Client: The target is a cyclase from Actinomycetes: MPILRVQHSVPSFDTWKQLFDRDPIDRKRSGVRHYWIRRGVADPAMVMVDLEFAEFDEAEEFRHRLHGLWAGPAHPLVQDPQTWIIETVESVEL

The starting antibody Fv is: VH: QVELVQSGAEVKKPGESLKISCKGSGYTSTIYVIGWVRQAPGKGLEWMGIIYLVDSKTRYSPSFQGQVTISADKSISTAYLQWSSLKASDTAMYYCARLSQQPNPNYIDYWGQGTLVTVSS VL: DIALTQPASVSGSPGQSITISCTGTSSGFGDYMVVSWYQQHPGKAPKLMIYETSNRPSGVSNRFSGSKSGNTASLTISGLQAEDEADYYCSSYDSSSRTYVFGGGTKLTVL

The predicted pose of the binder on its target:
């Protein structure tokens, strides 16, 4: 299952999280099946979000919408946003 | 260095078939979107469609749906644009284009040199 | 489908600043507009000038800048030079067709 990996810094986590929780793109309708929000331990302004999709073209469409959000109302909320579409090659419990 | 090298100029008659190619090399990205762009003589640029090399899915601009076929051979990093029956109105310059995918989508980071297709009786 | 509207032509004198607009239909954008700008000299392949609305790729002069307000993106060229005479195109993603569109192009003349 493809994962859209998102990385950016946030000047204010609480302000960013309020927009994230308002869900302006509609994650469920867009095909997001699961998501994770992670922060840097040494740098809590660094935020990583992984979003899991069933299909590559769902992840790519969400990626386009997300870059659009950052070019508009979310512009002041994030710094240096980067995205990748990745796949899980191996997952093992030890 | 990334390069997109297109097949050479073509002179054809109406009704003939044609398949032109775009070979990528020197890439540092693991995921490509390749697009085809038409420019009729003295006219602007037009997106024809795109292909995702990861799964070979295609998206055509509405005015080109059913008019051309976009395909790829990932094993040789090559995308194709194909007509089953050329018309005189297909006379144009055809560019292939690599769309940036990582870390930022939404723009063409490399252009091919163009393939001139001339269709005349 | 999204249509991107550009003026057919603009002109300026050496040393002046000029702006080329690219306006999308609000009903054609399912999300916020992100544009890229391309310069094309006669007989040449286009060249990327601006990506992600306002970012300059390495090797592009800082005389070129991009901005956006609402559904209108702008390419600004300061310190206009003779070599800037070219055709300029904006492009954006169209969520309805899940592909891309170009604006109609703008011919810049340097007088």
């Amino acid at each position: 299952m493809p994962i859209l990996r998102v990385q950016h810094s946030v000047p204010s986590f609480d302000t960013w999280k309020q927009l994230f929780d308002r869900d302006p793109i509609d994650r469920k309708r867009s095909g997001v099946r699961h998501y994770w929000i992670r922060r840097g331990v040494a740098d809590p302004a660094m935020v990583m979000v992984d979003l899991e999709f069933a299909e590559f073209d769902e992840a790519e469409e969400f990626r386009h919408r997300l870059h659009g959000l950052w070019a508009g109302p979310a512009h002041p909320l994030v710094q240096d946003p980067q995205t990748w579409i990745i796949e899980t090659v191996e997952s093992v419990e030890l | 260095q990334v390069e997109l090298v297109q097949s050479g100029a073509e002179v054809k008659k109406p009704g003939e078939s044609l398949k032109i190619s775009c070979k990528g090399s020197g890439y540092t990205s693991t995921i490509y979107v390749i697009g085809w762009v038409r420019q009729a003589p003295g006219k602007g640029l037009e997106w024809m469609g795109i292909i995702y090399l990861v799964d070979s899915k295609t998206r055509y601009s509405p005015s080109f749906q059913g008019q051309v076929t976009i395909s790829a051979d990932k094993s040789i990093s090559t995308a194709y644009l194909q007509w089953s029956s050329l018309k005189a109105s297909d006379t144009a310059m055809y560019y292939c284009a690599r769309l940036s995918q990582q870390p930022n989508p939404n723009y063409i980071d490399y252009w091919g040199q163009g393939t001139l297709v001339t269709v005349s009786s | 489908d999204i249509a991107l509207t550009q003026p057919a032509s603009v002109s300026g004198s050496p040393g002046q600043s000029i702006t080329i607009s690219c306006t999308g239909t609000s009903s054609g954008f399912g999300d916020y507009m992100v544009v890229s700008w391309y310069q094309q000299h006669p007989g040449k392949a286009p060249k990327l000038m601006i990506y992600e609305t306002s970012n300059r790729p390495s090797g592009v002069s800082n005389r070129f800048s991009g901005s956006k307000s609402g559904n209108t993106a702008s390419l600004t060229i300061s310190g206009l030079q003779a070599e800037d005479e070219a055709d300029y195109y904006c492009s954006s993603y169209d969520s309805s067709s899940r592909t891309y569109v170009f604006g109609g192009g703008t011919k810049l003349t340097v007088l």

Consultant: Every structure and outcome discussed here is a prediction, with no experimental measurement behind it.

Client: Numbering each chain sequentially, what does light S95K do in the first trial?

Consultant: It is predicted to be neutral, so the starting design remains the template. In CDR-L3, Ser95 hydrogen bonds to target Glu61, whereas lysine lies against it and forms a salt bridge. Light Tyr93 loses its hydrogen bond to that glutamate and light Arg98 its packing, which may cancel the gain.

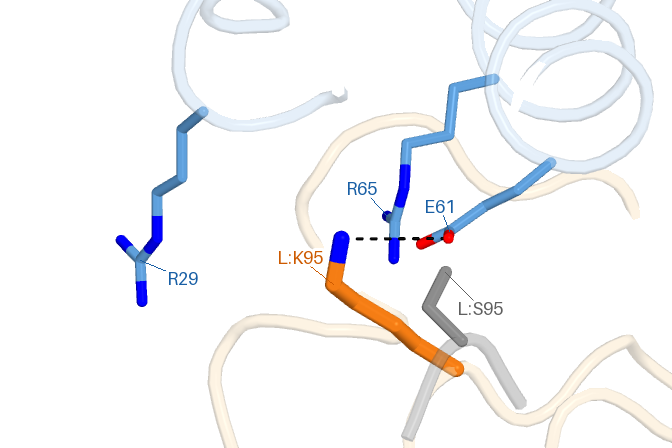
Light S95K near target Glu61 and Arg65, with the old binder overlaid on the new pose, the old side chain gray, the new one orange and target residues blue. Only one of the repeated predictions is pictured each time, with dashes for its possible hydrogen bonds; the description keeps to bonds found in a majority of the models.

Client: What about heavy Q102E?

Consultant: Computed binding goes up, and this becomes the template. Both versions of this CDR-H3 residue rest against target Trp84 and hydrogen bond to the backbone of target Ile85, so those contacts don't explain the gain. The negative charge may suit nearby target Arg63.

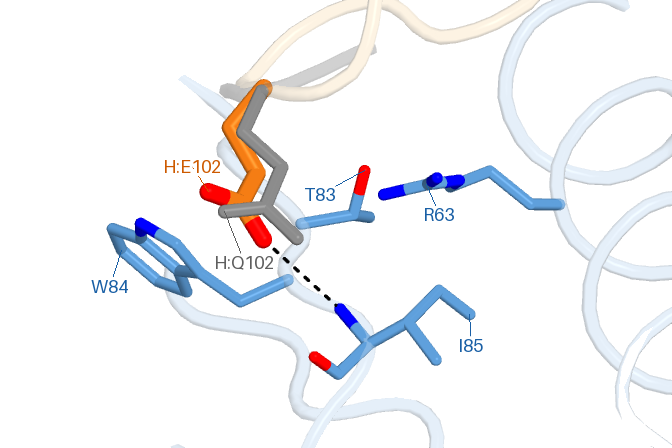
Heavy Q102E with target Arg63, Trp84 and Ile85.

Client: And its neighbour, heavy Q101N?

Consultant: It ranks worse, so Gln101 stays. Asparagine keeps the backbone hydrogen bond to target Arg63, adds packing there and hydrogen bonds to target Glu60. However, CDR-L1 loses contacts with target Pro24, His64 and Arg65, so the local gains may come at a cost elsewhere.

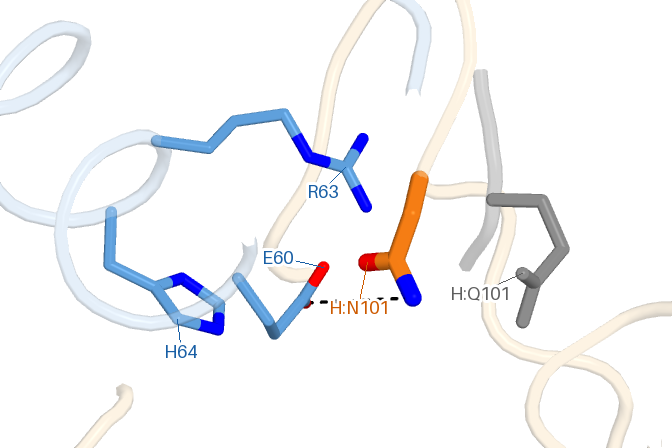
Heavy Q101N with target Glu60, Arg63 and His64.

Client: How does light Y93L fare?

Consultant: By the model, it is far less likely to bind. In the template, this CDR-L3 tyrosine sits against target Glu61 and His64; with leucine, no reliable complex emerges. A shorter, purely nonpolar side chain probably suits that polar patch poorly.

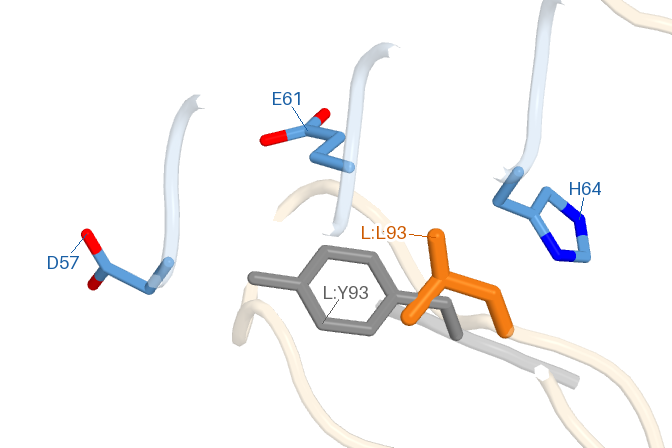
Light Y93L beside target Asp57, Glu61 and His64.

Client: What happens with heavy P103T?

Consultant: Computed binding drops sharply. Pro103 in CDR-H3 contacts target Gln82, and its backbone hydrogen bonds to target Thr83. The threonine variant cannot be placed with confidence. Proline restricts the backbone, and I infer that it shapes the loop to meet this target strand.

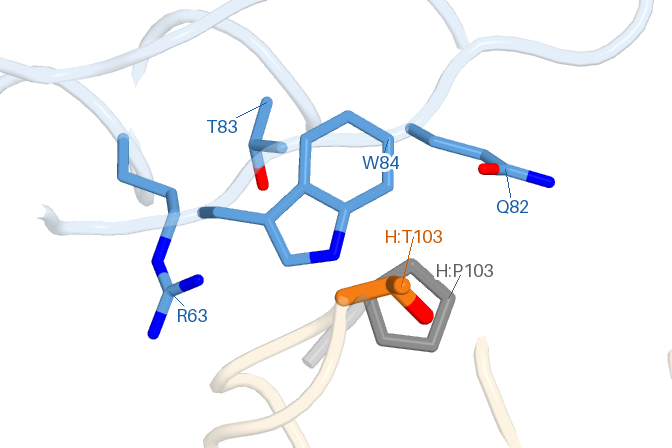
Heavy P103T with target Gln82, Thr83 and Trp84.

Client: And light V34H, in CDR-L1?

Consultant: That is predicted to be strongly deleterious. Val34 nestles against target His64 and His67, and the mutant has no dependable binding geometry. The larger, more polar histidine may simply not fit against the target helix.

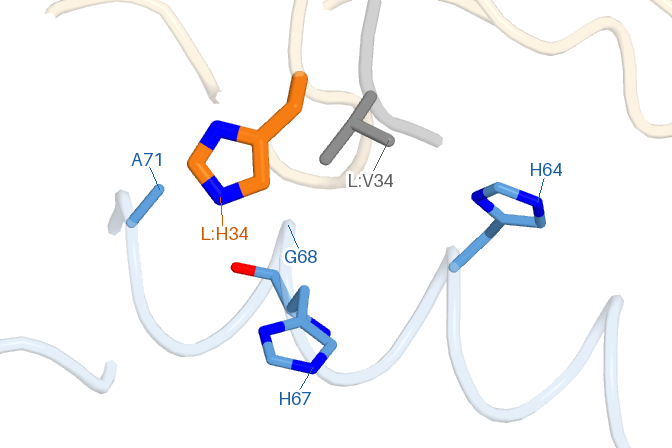
Light V34H near target His64, His67, Gly68 and Ala71.

Client: What does light Y93N do?

Consultant: It ranks far worse, leaving the template unchanged. Where tyrosine lies against target Glu61 and His64, asparagine gives no trustworthy arrangement to inspect. Taken with leucine, this suggests that neither polarity nor hydrophobicity is enough without reach.

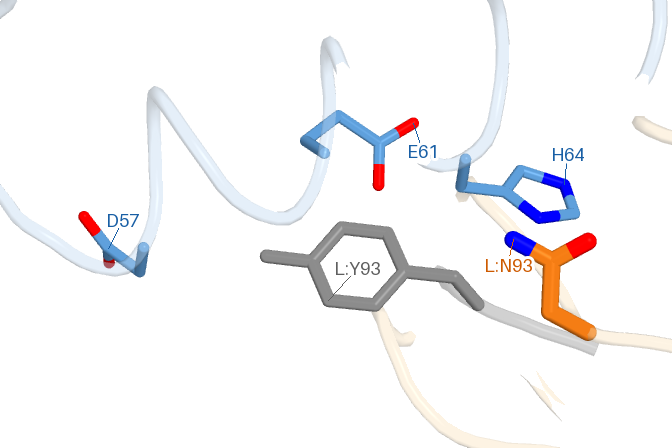
Light Y93N beside target Asp57, Glu61 and His64.

Client: How about heavy Q101F?

Consultant: The modelled interaction gets much weaker, and the template keeps glutamine. Phenylalanine preserves the backbone hydrogen bond to target Arg63 and adds packing against target Phe56 and Arg63. CDR-L1 loses contacts with target Pro24 and Arg65, but hydrogen bonds appear elsewhere, so the contacts don't explain so large a drop.

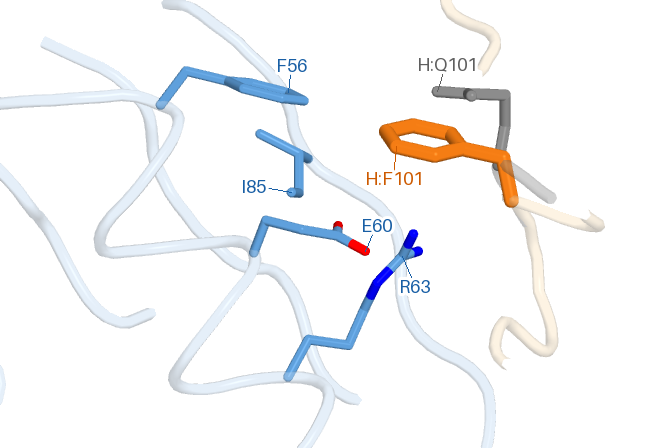
Heavy Q101F among target Phe56, Glu60, Arg63 and Ile85.

Client: What comes of heavy D55N, in CDR-H2?

Consultant: It is predicted to be beneficial and joins heavy Q102E in the template. Heavy Asp55 only grazes target Phe56, and asparagine brushes both target Phe56 and Asp57. Heavy Lys57 switches its salt bridge from target Glu55 to target Asp57, while heavy Asn104 gains a hydrogen bond to the backbone of target Pro81. Removing a negative charge plausibly eases repulsion from this acidic stretch.

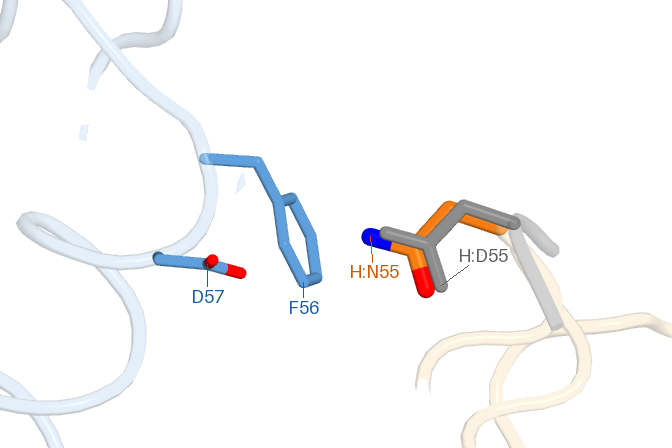
Heavy D55N near target Phe56 and Asp57, with the old binder overlaid on the new pose.

Client: And light Y93R?

Consultant: Computed binding is about level, so tyrosine stays. In this template it hydrogen bonds to target Glu61 and leans on target His64. Arginine keeps that packing and forms a salt bridge with the glutamate. Unlike leucine or asparagine, it apparently combines enough length with a hydrogen bond donor, although those trials use an earlier template.

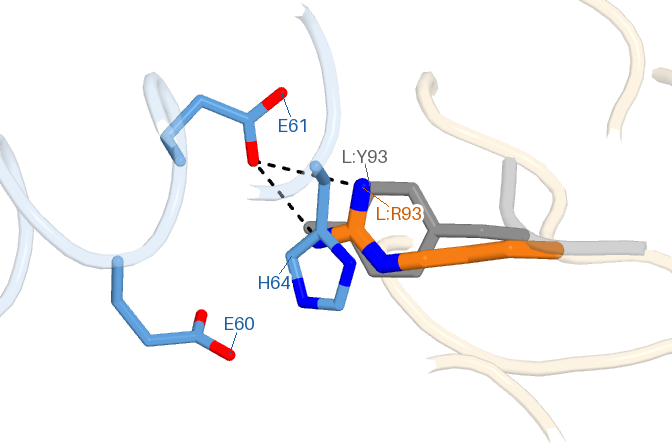
Light Y93R with target Glu60, Glu61 and His64.

Client: What does heavy Q101F do on the current template?

Consultant: Here it ranks better and is carried forward. As before, the ring adds packing against target Phe56 and Arg63 while the backbone hydrogen bond persists; heavy Glu102 loses a salt bridge to target Arg63. The two templates differ only by heavy D55N, so the ring's predicted benefit depends on that mutation. Perhaps it lets the heavy chain settle better around target Phe56, but the ring's own contacts don't explain the reversal.

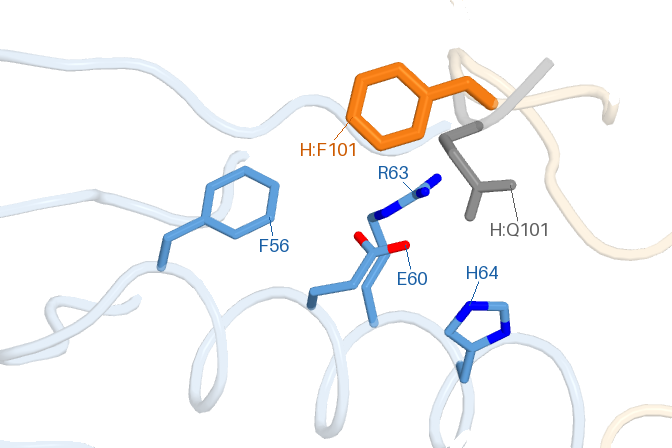
Heavy Q101F among target Phe56, Glu60, Arg63 and His64.

Client: What about light T53N, in CDR-L2?

Consultant: The modelled interaction gets stronger, and the template takes this mutation too. Threonine has no consistent contact with the target, while asparagine just reaches target Ala71. So faint a contact leaves the reason unclear.

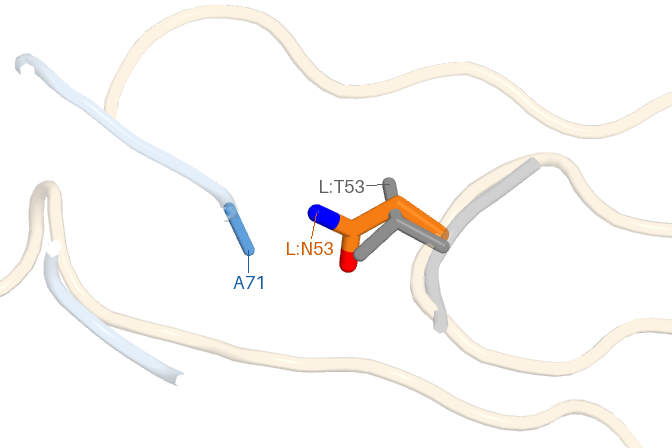
Light T53N beside target Ala71.

Client: How does heavy N104F turn out?

Consultant: The model makes it much less likely to bind. Asn104 in CDR-H3 rests on target His67 and hydrogen bonds to the backbone of target Pro81. With phenylalanine, the antibody's placement becomes uncertain. The ring cannot make that hydrogen bond and may also be too bulky.

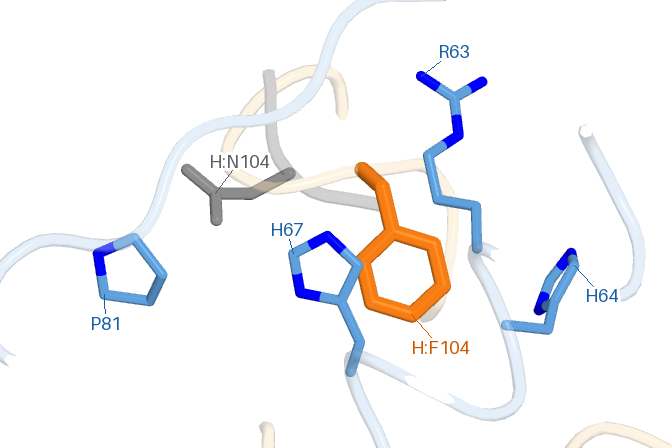
Heavy N104F with target Arg63, His64, His67 and Pro81.

Client: And heavy N106D?

Consultant: It ranks about the same and is not adopted. Either side chain hydrogen bonds from CDR-H3 to target His64, which suggests that a similar shape with an acceptor oxygen suffices. Heavy Pro105 and light Phe29 lose some packing, at no evident cost.

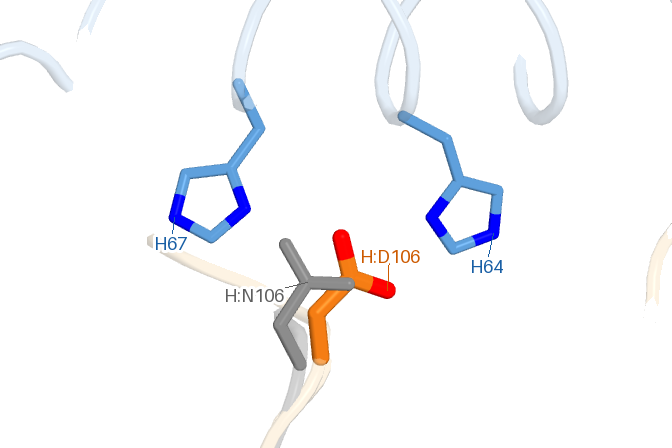
Heavy N106D near target His64 and His67.

Client: What does heavy F101R do?

Consultant: Computed binding falls steeply, so phenylalanine stays. The ring's packing against target Phe56, Glu60 and Arg63 gives way to a salt bridge with that glutamate. The backbone hydrogen bond survives, but the new positive charge sits close to target Arg63. Repulsion and lost packing probably outweigh the salt bridge.

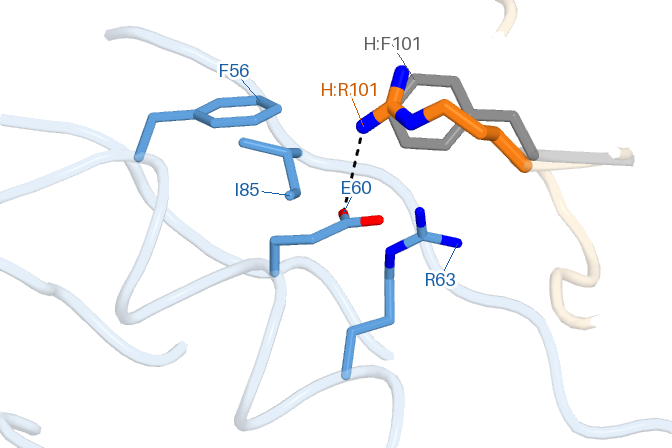
Heavy F101R among target Phe56, Glu60, Arg63 and Ile85.

Client: Which design is best overall?

Consultant: The one carrying heavy D55N, Q101F and Q102E with light T53N. It ranks far better than the start, and its interface is predicted with confidence.

Its sequence is: VH: QVELVQSGAEVKKPGESLKISCKGSGYTSTIYVIGWVRQAPGKGLEWMGIIYLVNSKTRYSPSFQGQVTISADKSISTAYLQWSSLKASDTAMYYCARLSFEPNPNYIDYWGQGTLVTVSS VL: DIALTQPASVSGSPGQSITISCTGTSSGFGDYMVVSWYQQHPGKAPKLMIYENSNRPSGVSNRFSGSKSGNTASLTISGLQAEDEADYYCSSYDSSSRTYVFGGGTKLTVL

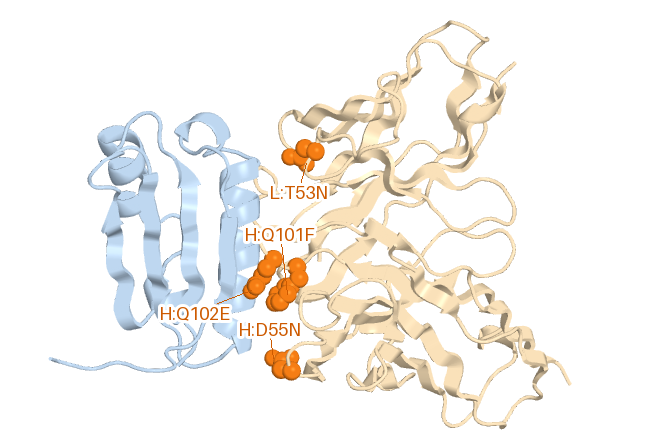
The final complex, with the target pale blue, the binder pale orange and side chains that differ from the start as orange spheres.

Client: So what does this target want from a binder?

Consultant: The predictions favor a CDR-H3 that spans the target's helix around Arg63 to His67 and its strand from Gln82 to Ile85. On the heavy chain, that means glutamate at 102, proline at 103 and asparagine at 104, with Pro105 against the helix and either asparagine or aspartate at 106. Phenylalanine is preferred at heavy 101, but only with heavy Asn55 in place.

In CDR-H2, Tyr52 and Val54 cover target Phe56, while heavy Lys57 and Arg59 pair with target Asp57, though no trial varies them. On the light chain, the model favors a long hydrogen bond donor at 93, tyrosine or arginine, to engage target Glu61 and His64, along with compact valine at 34 and asparagine at 53.

The predictions argue against aspartate at heavy 55, arginine or asparagine at heavy 101, threonine at heavy 103, shorter side chains at light 93, and bulky rings at light 34 or heavy 104. A new salt bridge alone does not ensure better computed binding, and a mutation's value can reverse when the template changes.